# Substitutions in an antibody Fv against ribosomal protein eL31

The target is large ribosomal subunit protein eL31 from the TACK group: MKDKGKEKSREVELTIPLKIARRKKPSWKRSEKAVKFLREFVMKNFKGYEVKIAPEVSNYIWSRGNENPPRKIKVTVIPDEEDKTALVKLPESD

The starting Fv, with heavy (H:) and light (L:) chains each numbered sequentially: VH: EVQLQQSGAELVRPGALVKLSCKASGFSITYRHMHWVKQRPEQGLEWIGWIRPFDGYTIYDPRFRGKASITADTSSNTAYLQLSSLTSEDAAVYYCATAAEEGQDGMGYWGQGTTLTVSA VL: DIQMTQSPSSLFASLGGKVTITCKASQDVSYWLAWFQHKPGKGPRLLIHYVDYLAPGIPSRFSGSGSGRDYSFSISNLEPEDIATYYCLQDYDTPTFGGGTKLEIK

Here is the predicted structure of the unmutated complex.
Amino acid sequence: MKDKGKEKSREVELTIPLKIARRKKPSWKRSEKAVKFLREFVMKNFKGYEVKIAPEVSNYIWSRGNENPPRKIKVTVIPDEEDKTALVKLPESD
Amino acid sequence: EVQLQQSGAELVRPGALVKLSCKASGFSITYRHMHWVKQRPEQGLEWIGWIRPFDGYTIYDPRFRGKASITADTSSNTAYLQLSSLTSEDAAVYYCATAAEEGQDGMGYWGQGTTLTVSA
Amino acid sequence: DIQMTQSPSSLFASLGGKVTITCKASQDVSYWLAWFQHKPGKGPRLLIHYVDYLAPGIPSRFSGSGSGRDYSFSISNLEPEDIATYYCLQDYDTPTFGGGTKLEIK
């Protein structure tokens, strides 16, 4: 049986401007603040859902250390209506 | 091209009910917040509410609860604003709005507005 | 809900000049502050969001600043097409607009 009619991944792409969080000092907390901003951004877009950030997303933001988060990040958000959770992942390549 | 096309002007009587529409083209409304905003002459802009079409979740300004009902039909890519028990205070231009860029939140794209007139 | 107090309610300025409009929120609205331009017969136009981030296609003579409860919006090098009503909007919680500022240029 083909499960084409139910895309279980109701994936939503968001582009999140992490540079907004860079305005907060101190500079050694920029990557930490960027992850916090990402969570808040997703929470506002998926009000009523518990946001769960995949480790790969945090690792990407921290990949250049604590002071150099990317200025923006594209993520894929996968809401689960039964559990009321929103999983945040990096987009799949290719 | 992203466009929000709103329904035409409405002339209605006090106490009536009206349903305004906002059809999107160039993108799907399913995973976007679709906002409604009221603008009366000499008054500012008033945010009414938004709908998240994929699950039908709505949020309203408390001043519009009981007055406004926002719905969406993802198959027709259209959001709706229903106003009940109309009075002269409901006469206004009503706008729909959504994010301008993929993956952004906010009200970057706006419809052309629908004028609602309420007269006896 | 969060009240937005916008001032002034109207102002006059000269071509090529600069104006500043302020909004004060009844509580901290974090990054969730935007500015709109509204002209008669047209839908509003987003100018700035996230306090100071220009929307696509908006010239850099428009700017925003502020934090916490206190926010400012400025237009430099005023042009005739800047005649409009300007609004702030907080989107931290249930969105609310400021009362608007009518800009006249003489």

All structures, and all verdicts on whether binding rises, falls or holds, are computed rather than measured.

## 1. H:R52N/L:Y53I

In CDR-H2, H:R52 hydrogen-bonds to the backbone of target K47 and packs on Y49; in CDR-L2, L:Y53 only grazes target K19. According to the prediction, this mutant binds far worse than the starting design, which remains the reference. No reliable pose emerges. Asparagine may be too short to replace the arginine's contacts, though the two substitutions cannot be separated.

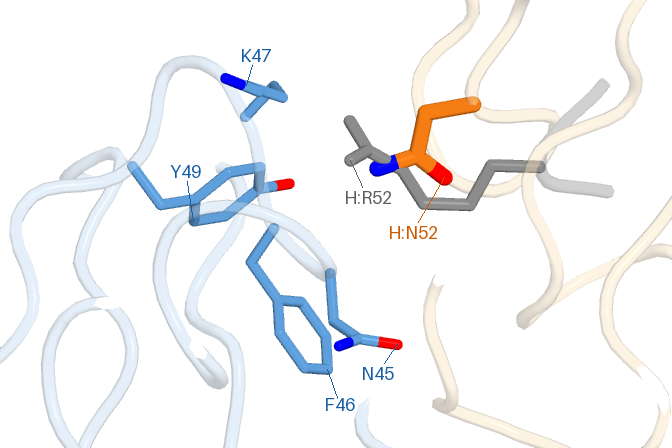
H:R52N near target N45, F46, K47 and Y49, with the old side chain gray, the new one orange and the target blue. The close-ups each come from a single predicted structure, whose polar contacts are dashed; only those that persist from model to model count as bonds in the text.

## 2. L:Y31D/L:Y92D

L:Y31, in CDR-L1, rests on target I20, K24 and F37, while L:Y92, in CDR-L3, brushes K44. Following these substitutions, the Fv is expected to bind much more weakly, and its placement becomes uncertain. A small, charged aspartate is probably a poor cover for nonpolar I20 and F37.

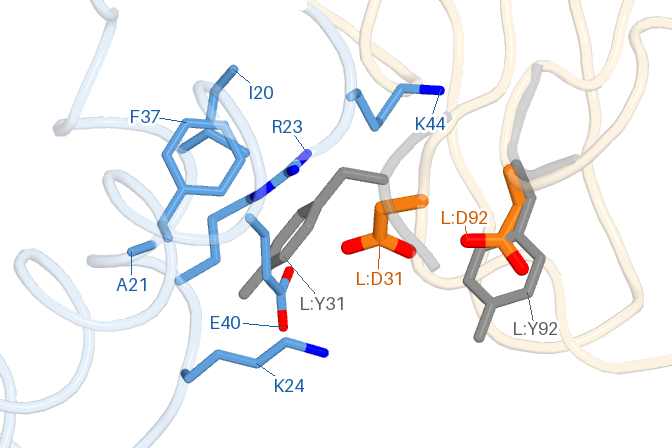
L:Y31D/L:Y92D, overlaid on the reference pose, near target I20, K24, F37 and K44.

## 3. L:Y53L

Here the tyrosine that skims target K19 is replaced alone. Predicted affinity holds steady, and the reference is unchanged. Leucine lightly touches target I20, apparently exchanging one marginal contact for another.

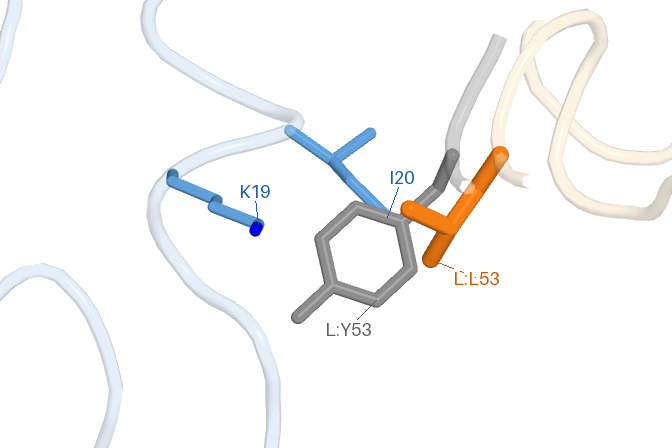
L:Y53L beside target K19 and I20.

## 4. H:F54M/H:E102D

H:F54, in CDR-H2, packs against target F46, Y49 and P79; H:E102, in CDR-H3, scarcely reaches E13. The mutant is predicted to bind better and becomes the reference.

Methionine packs on target V12, and the aspartate has no lasting partner. Elsewhere, H:D105 gains a salt bridge to target K44 and L:S30 hydrogen-bonds to K36 and E40, while L:Y31 leaves I20 and F37. These new polar contacts may explain the gain, which cannot be assigned to either substitution alone.

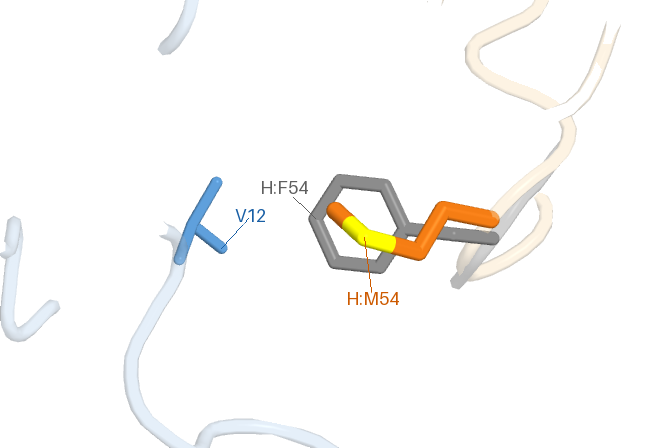
H:F54M near target V12, with the earlier binder overlaid on the new pose.

## 5. H:Q104G/L:Y53I

H:Q104, in CDR-H3, has no stable target contact. L:Y53 now hydrogen-bonds to the backbone of target K19 and I20 and packs on I20 and R23. With both replaced, modelled binding is weaker, so neither is kept. Glycine grazes target F41, and isoleucine retains only the R23 packing. The lost hydrogen bonds may matter in this pose.

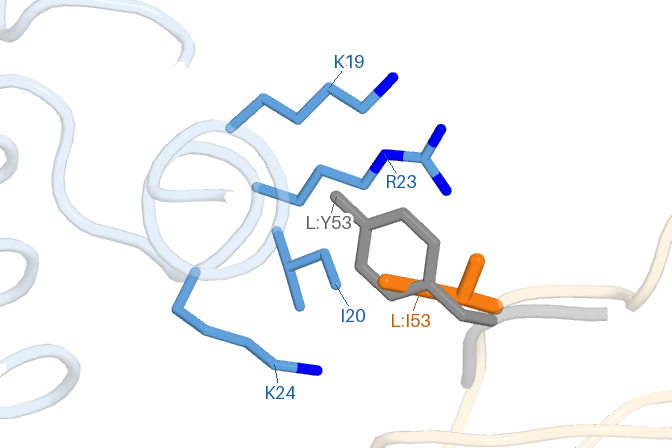
L:Y53I near target K19, I20, R23 and K24.

## 6. L:Y31D/L:Y50E/L:Y53F

L:Y31 leans on target K24, and L:Y53 holds the K19–I20 backbone. L:Y50, in CDR-L2, packs on target I20, K24 and F37 and makes a backbone hydrogen bond to K24. Predicted affinity falls steeply, with no dependable pose. Two aromatic rings give way to acids and the third loses its hydroxyl, plausibly undoing both packing and hydrogen bonding.

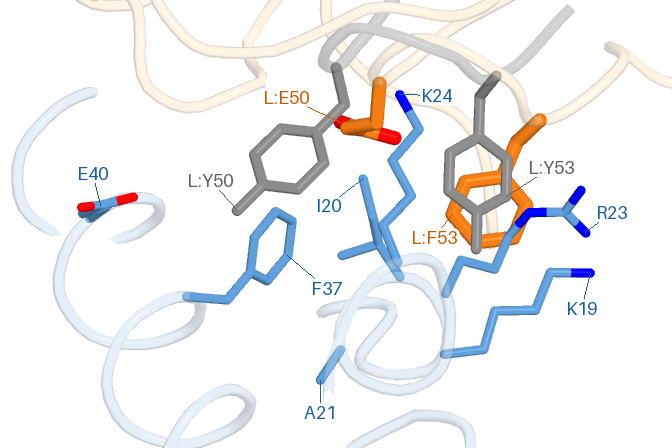
L:Y50E/L:Y53F near target K19, I20, R23, K24 and F37.

## 7. L:Y50D/L:Y53Q

This mutant keeps L:Y31 but replaces the two CDR-L2 tyrosines flanking target I20. It is computed to bind far worse than the reference and cannot be placed reliably. Although lysines and arginine surround this patch, its nonpolar center seems to need rings more than a complementary charge.

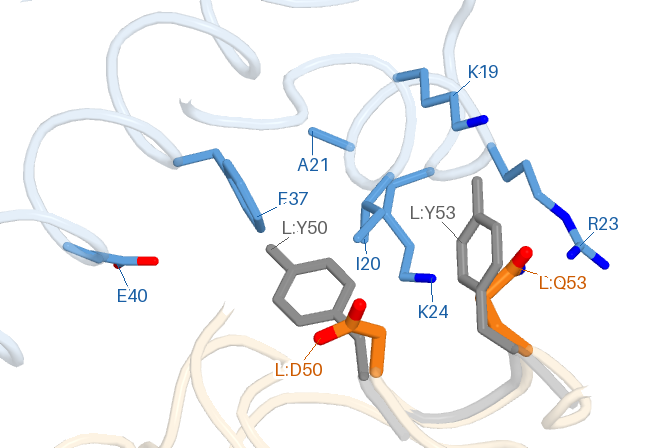
L:Y50D/L:Y53Q, overlaid on the reference pose, near target I20, R23, K24 and F37.

## 8. H:R52Q/H:D102E/H:G108A

H:R52 now hydrogen-bonds to the backbone of target N45; H:D102 and H:G108, both in CDR-H3, have no persistent partners. Following the substitutions, the Fv is predicted to bind about as strongly as before, and the reference stands.

The pose shifts. Glutamine packs on target F46 and K47 and bonds to the K47 backbone, glutamate pairs with R10, and alanine stays free. Lost hydrogen bonds from L:S30 and L:W32 may offset these gains.

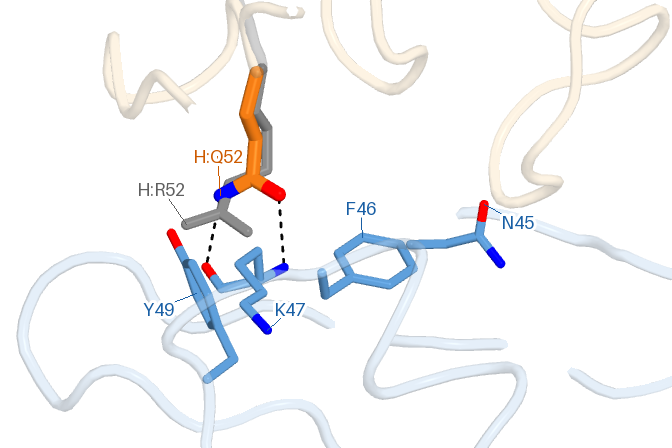
H:R52Q near target N45, F46, K47 and Y49, with the earlier binder overlaid on the new pose.

## 9. L:Y92S

L:Y92 lies against target E40. With serine there, computed affinity falls, and the tyrosine is retained. Serine makes no steady contact, and L:S30 loses its hydrogen bonds to target K36 and E40. The ring may help seat the neighboring light-chain loop.

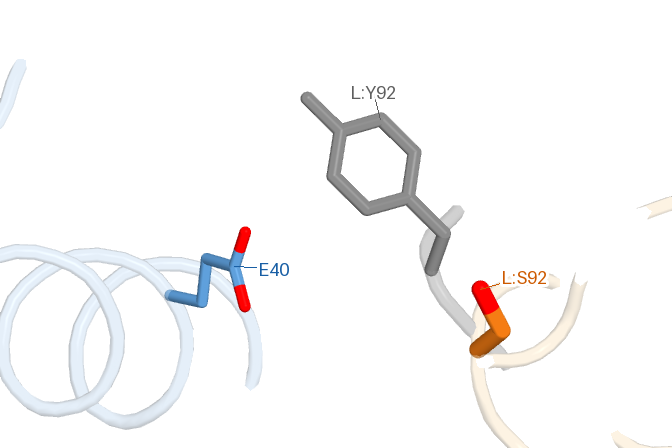
L:Y92S beside target E40.

## 10. H:R52Q/H:D102E/L:P95A

The substitutions at H:R52, which bonds to the target N45 backbone, and at unpartnered H:D102 return, joined by one at L:P95, a CDR-L3 residue without steady target contact. According to the prediction, this mutant binds better, and it becomes the reference.

The pose again shifts, with glutamine engaging target F46 and K47 and glutamate pairing with R10. H:D55 gains a salt bridge to target K84, while H:Y31 reaches P79 and H:M54 reaches Y49. Comparison with mutant 8 suggests that L:A95 helps, perhaps through loop shape, since it has no target contact itself.

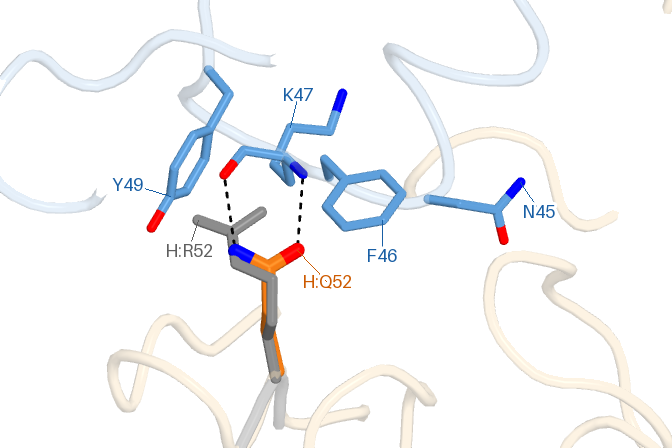
H:R52Q near target N45, F46, K47 and Y49, with the earlier binder overlaid on the new pose.

## 11. H:Q52L/H:M54F/L:Y92G

H:Q52 packs on target F46 and K47 and bonds to the K47 backbone, H:M54 packs on F46 and Y49, and L:Y92 grazes E40 and K44. The Fv is expected to bind more weakly after these changes, which are dropped. Leucine only skims target N45 and F46, phenylalanine packs on P79, and the glycine backbone bonds to K47. Losing the glutamine's hydrogen bond is one possible cause among several.

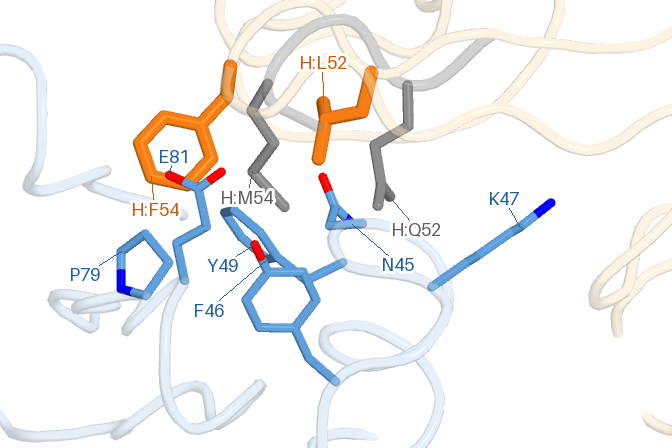
H:Q52L/H:M54F near target N45, F46, K47, Y49 and P79.

## 12. H:Q104G

In the present reference, H:Q104 hydrogen-bonds to the backbone of target T15 and packs on F41. Predicted affinity rises with glycine, making this the new reference.

Glycine only brushes target L14, F41 and N45, but H:E101 takes over the T15 hydrogen bond and packs on L14, while H:D105 packs on F41. Removing the side chain probably lets its CDR-H3 neighbors settle closer.

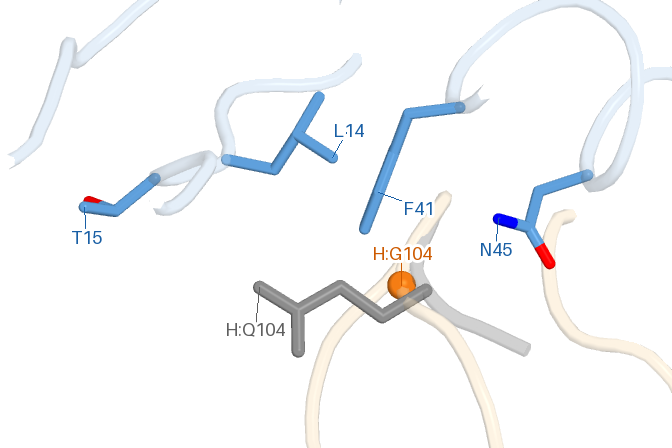
H:Q104G near target L14, T15, F41 and N45.

## 13. L:Y53I

L:Y53 packs on target P17, K19 and I20 and bonds to the backbone of the latter two. The mutant is predicted to bind much like the reference and is not adopted. Isoleucine still packs on target K19 and I20, and L:Y50 gains F37, perhaps compensating for the lost bonds. H:G104 with L:I53 fared worse in mutant 5, so their effect appears to depend on the background.

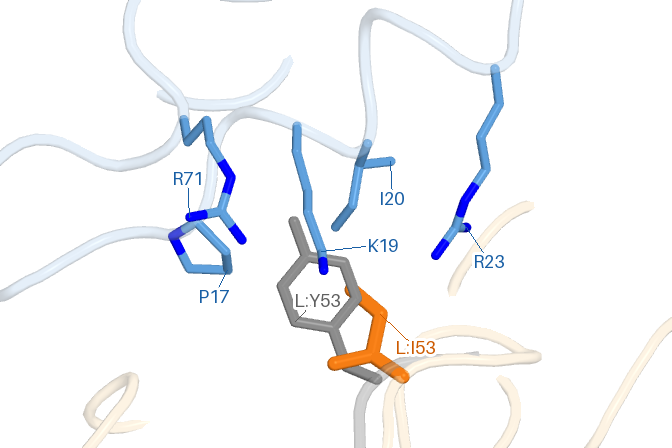
L:Y53I near target P17, K19, I20 and R23.

## 14. H:G108A

H:G108 makes no lasting target contact. Following the substitution, modelled binding is about as strong as before, and the reference stays. Alanine is equally unengaged, so there seems to be room for a methyl group but nothing for it to grip.

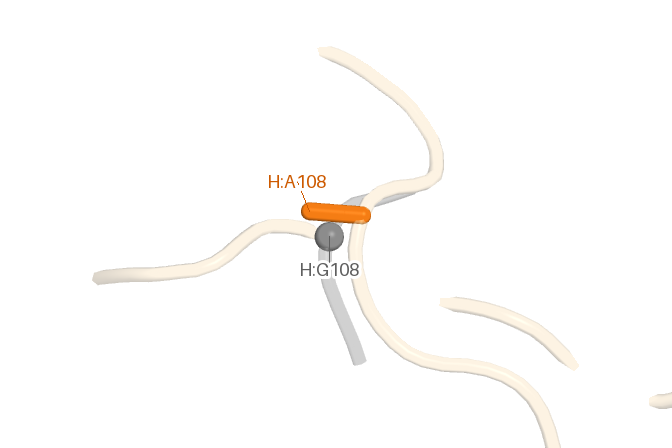
H:G108A, with no target residue close enough to be drawn.

## 15. H:Q52R/H:M54F/H:G104Q

Three starting residues return, replacing the glutamine bonded to target K47, the methionine on F46 and Y49, and the glycine near F41. Computed affinity drops sharply. Arginine only skirts target N45, F46, K47 and Y49, phenylalanine packs on F46, and glutamine on F41. H:D55 loses target K84 and H:E101 loses L14, suggesting that the bulkier trio unsettles both heavy-chain loops.

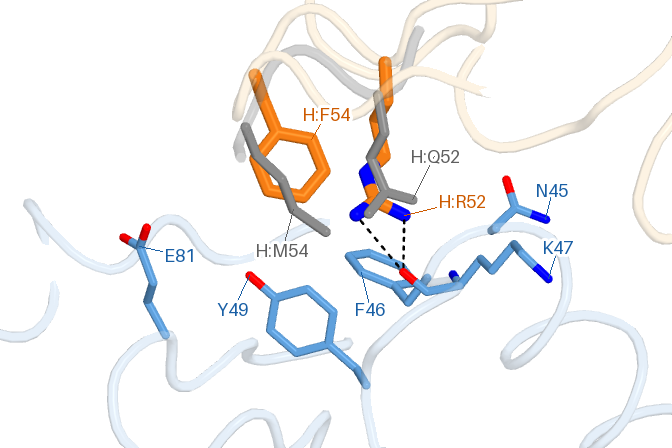
H:Q52R/H:M54F near target N45, F46, K47 and Y49.

## 16. H:Q52W

The glutamine that engages target F46 and K47 is now changed alone. According to the prediction, the mutant binds far worse than the reference. Tryptophan packs on F46 but lacks the K47 backbone bond, and H:M54, H:Y31 and H:E101 lose packing on target F46, P79 and L14, respectively. The large ring probably crowds a site suited to a slim polar group.

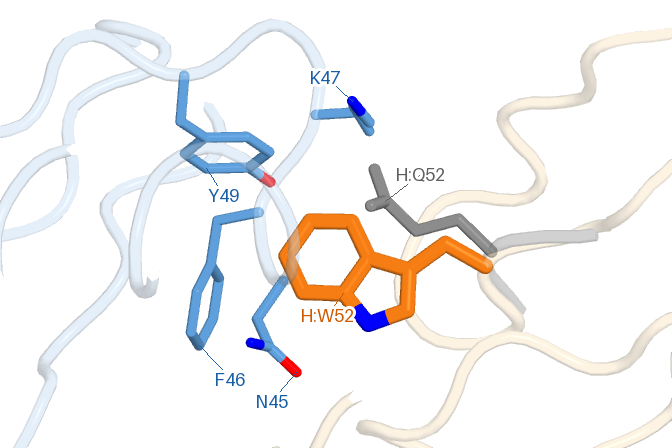
H:Q52W near target N45, F46, K47 and Y49.

## 17. L:L33F

L:L33, in CDR-L1, has no stable target contact. With phenylalanine, the Fv is expected to bind as strongly as before, and the reference is kept. The new ring also makes no steady contact. L:Y92 slips off target E40, as it does in mutants 13 and 14, so that contact alone seems dispensable here.

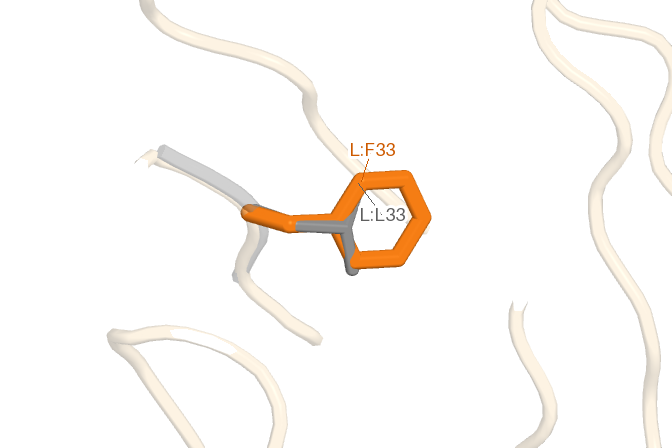
L:L33F, with no target residue close enough to be drawn.

## The resulting design

Mutant 12 is the best overall, carrying H:R52Q/H:F54M/H:Q104G/L:P95A. Its modelled interface is confident, and its predicted binding is far better than that of the starting Fv.

Its sequence: VH: EVQLQQSGAELVRPGALVKLSCKASGFSITYRHMHWVKQRPEQGLEWIGWIQPMDGYTIYDPRFRGKASITADTSSNTAYLQLSSLTSEDAAVYYCATAAEEGGDGMGYWGQGTTLTVSA VL: DIQMTQSPSSLFASLGGKVTITCKASQDVSYWLAWFQHKPGKGPRLLIHYVDYLAPGIPSRFSGSGSGRDYSFSISNLEPEDIATYYCLQDYDTATFGGGTKLEIK

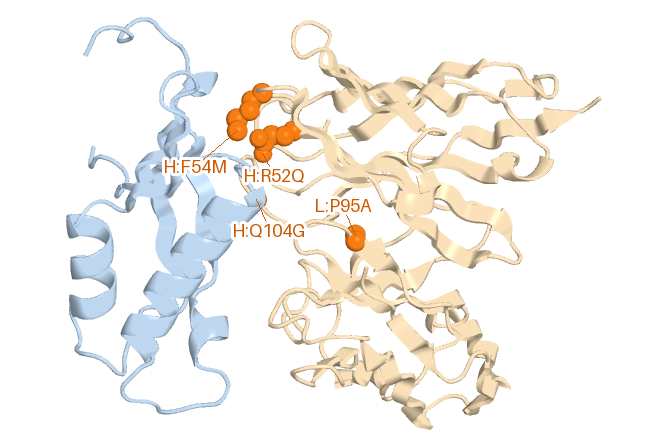
The final complex, with the target pale blue, the binder pale orange and side chains that differ from the start as orange spheres.

## What eL31 asks of a binder

The predictions favor aromatic cover for target P17, I20, F37 and F41, supplied by L:Y31, L:W32 and L:Y50. Every mutant with an acid at L:31 or L:50 fares far worse, though always with other substitutions present. L:53 can accept an aliphatic residue, depending on background, whereas L:92 does better as tyrosine than as serine.

At target F46, K47 and Y49, they favor a slim hydrogen-bonding glutamine at H:52, accompanied by flexible methionine at H:54; tryptophan at H:52 is to be avoided. Glycine at H:104 appears to let H:E101 and H:D105 close on target L14, T15 and F41.

Acidic side chains fit where they meet a specific basic partner: L:D52 with target R23, H:D105 with K44, L:D93 with K47 and H:D55 with K84. Added bulk at H:108 or L:33, away from the contacts, brings no predicted gain.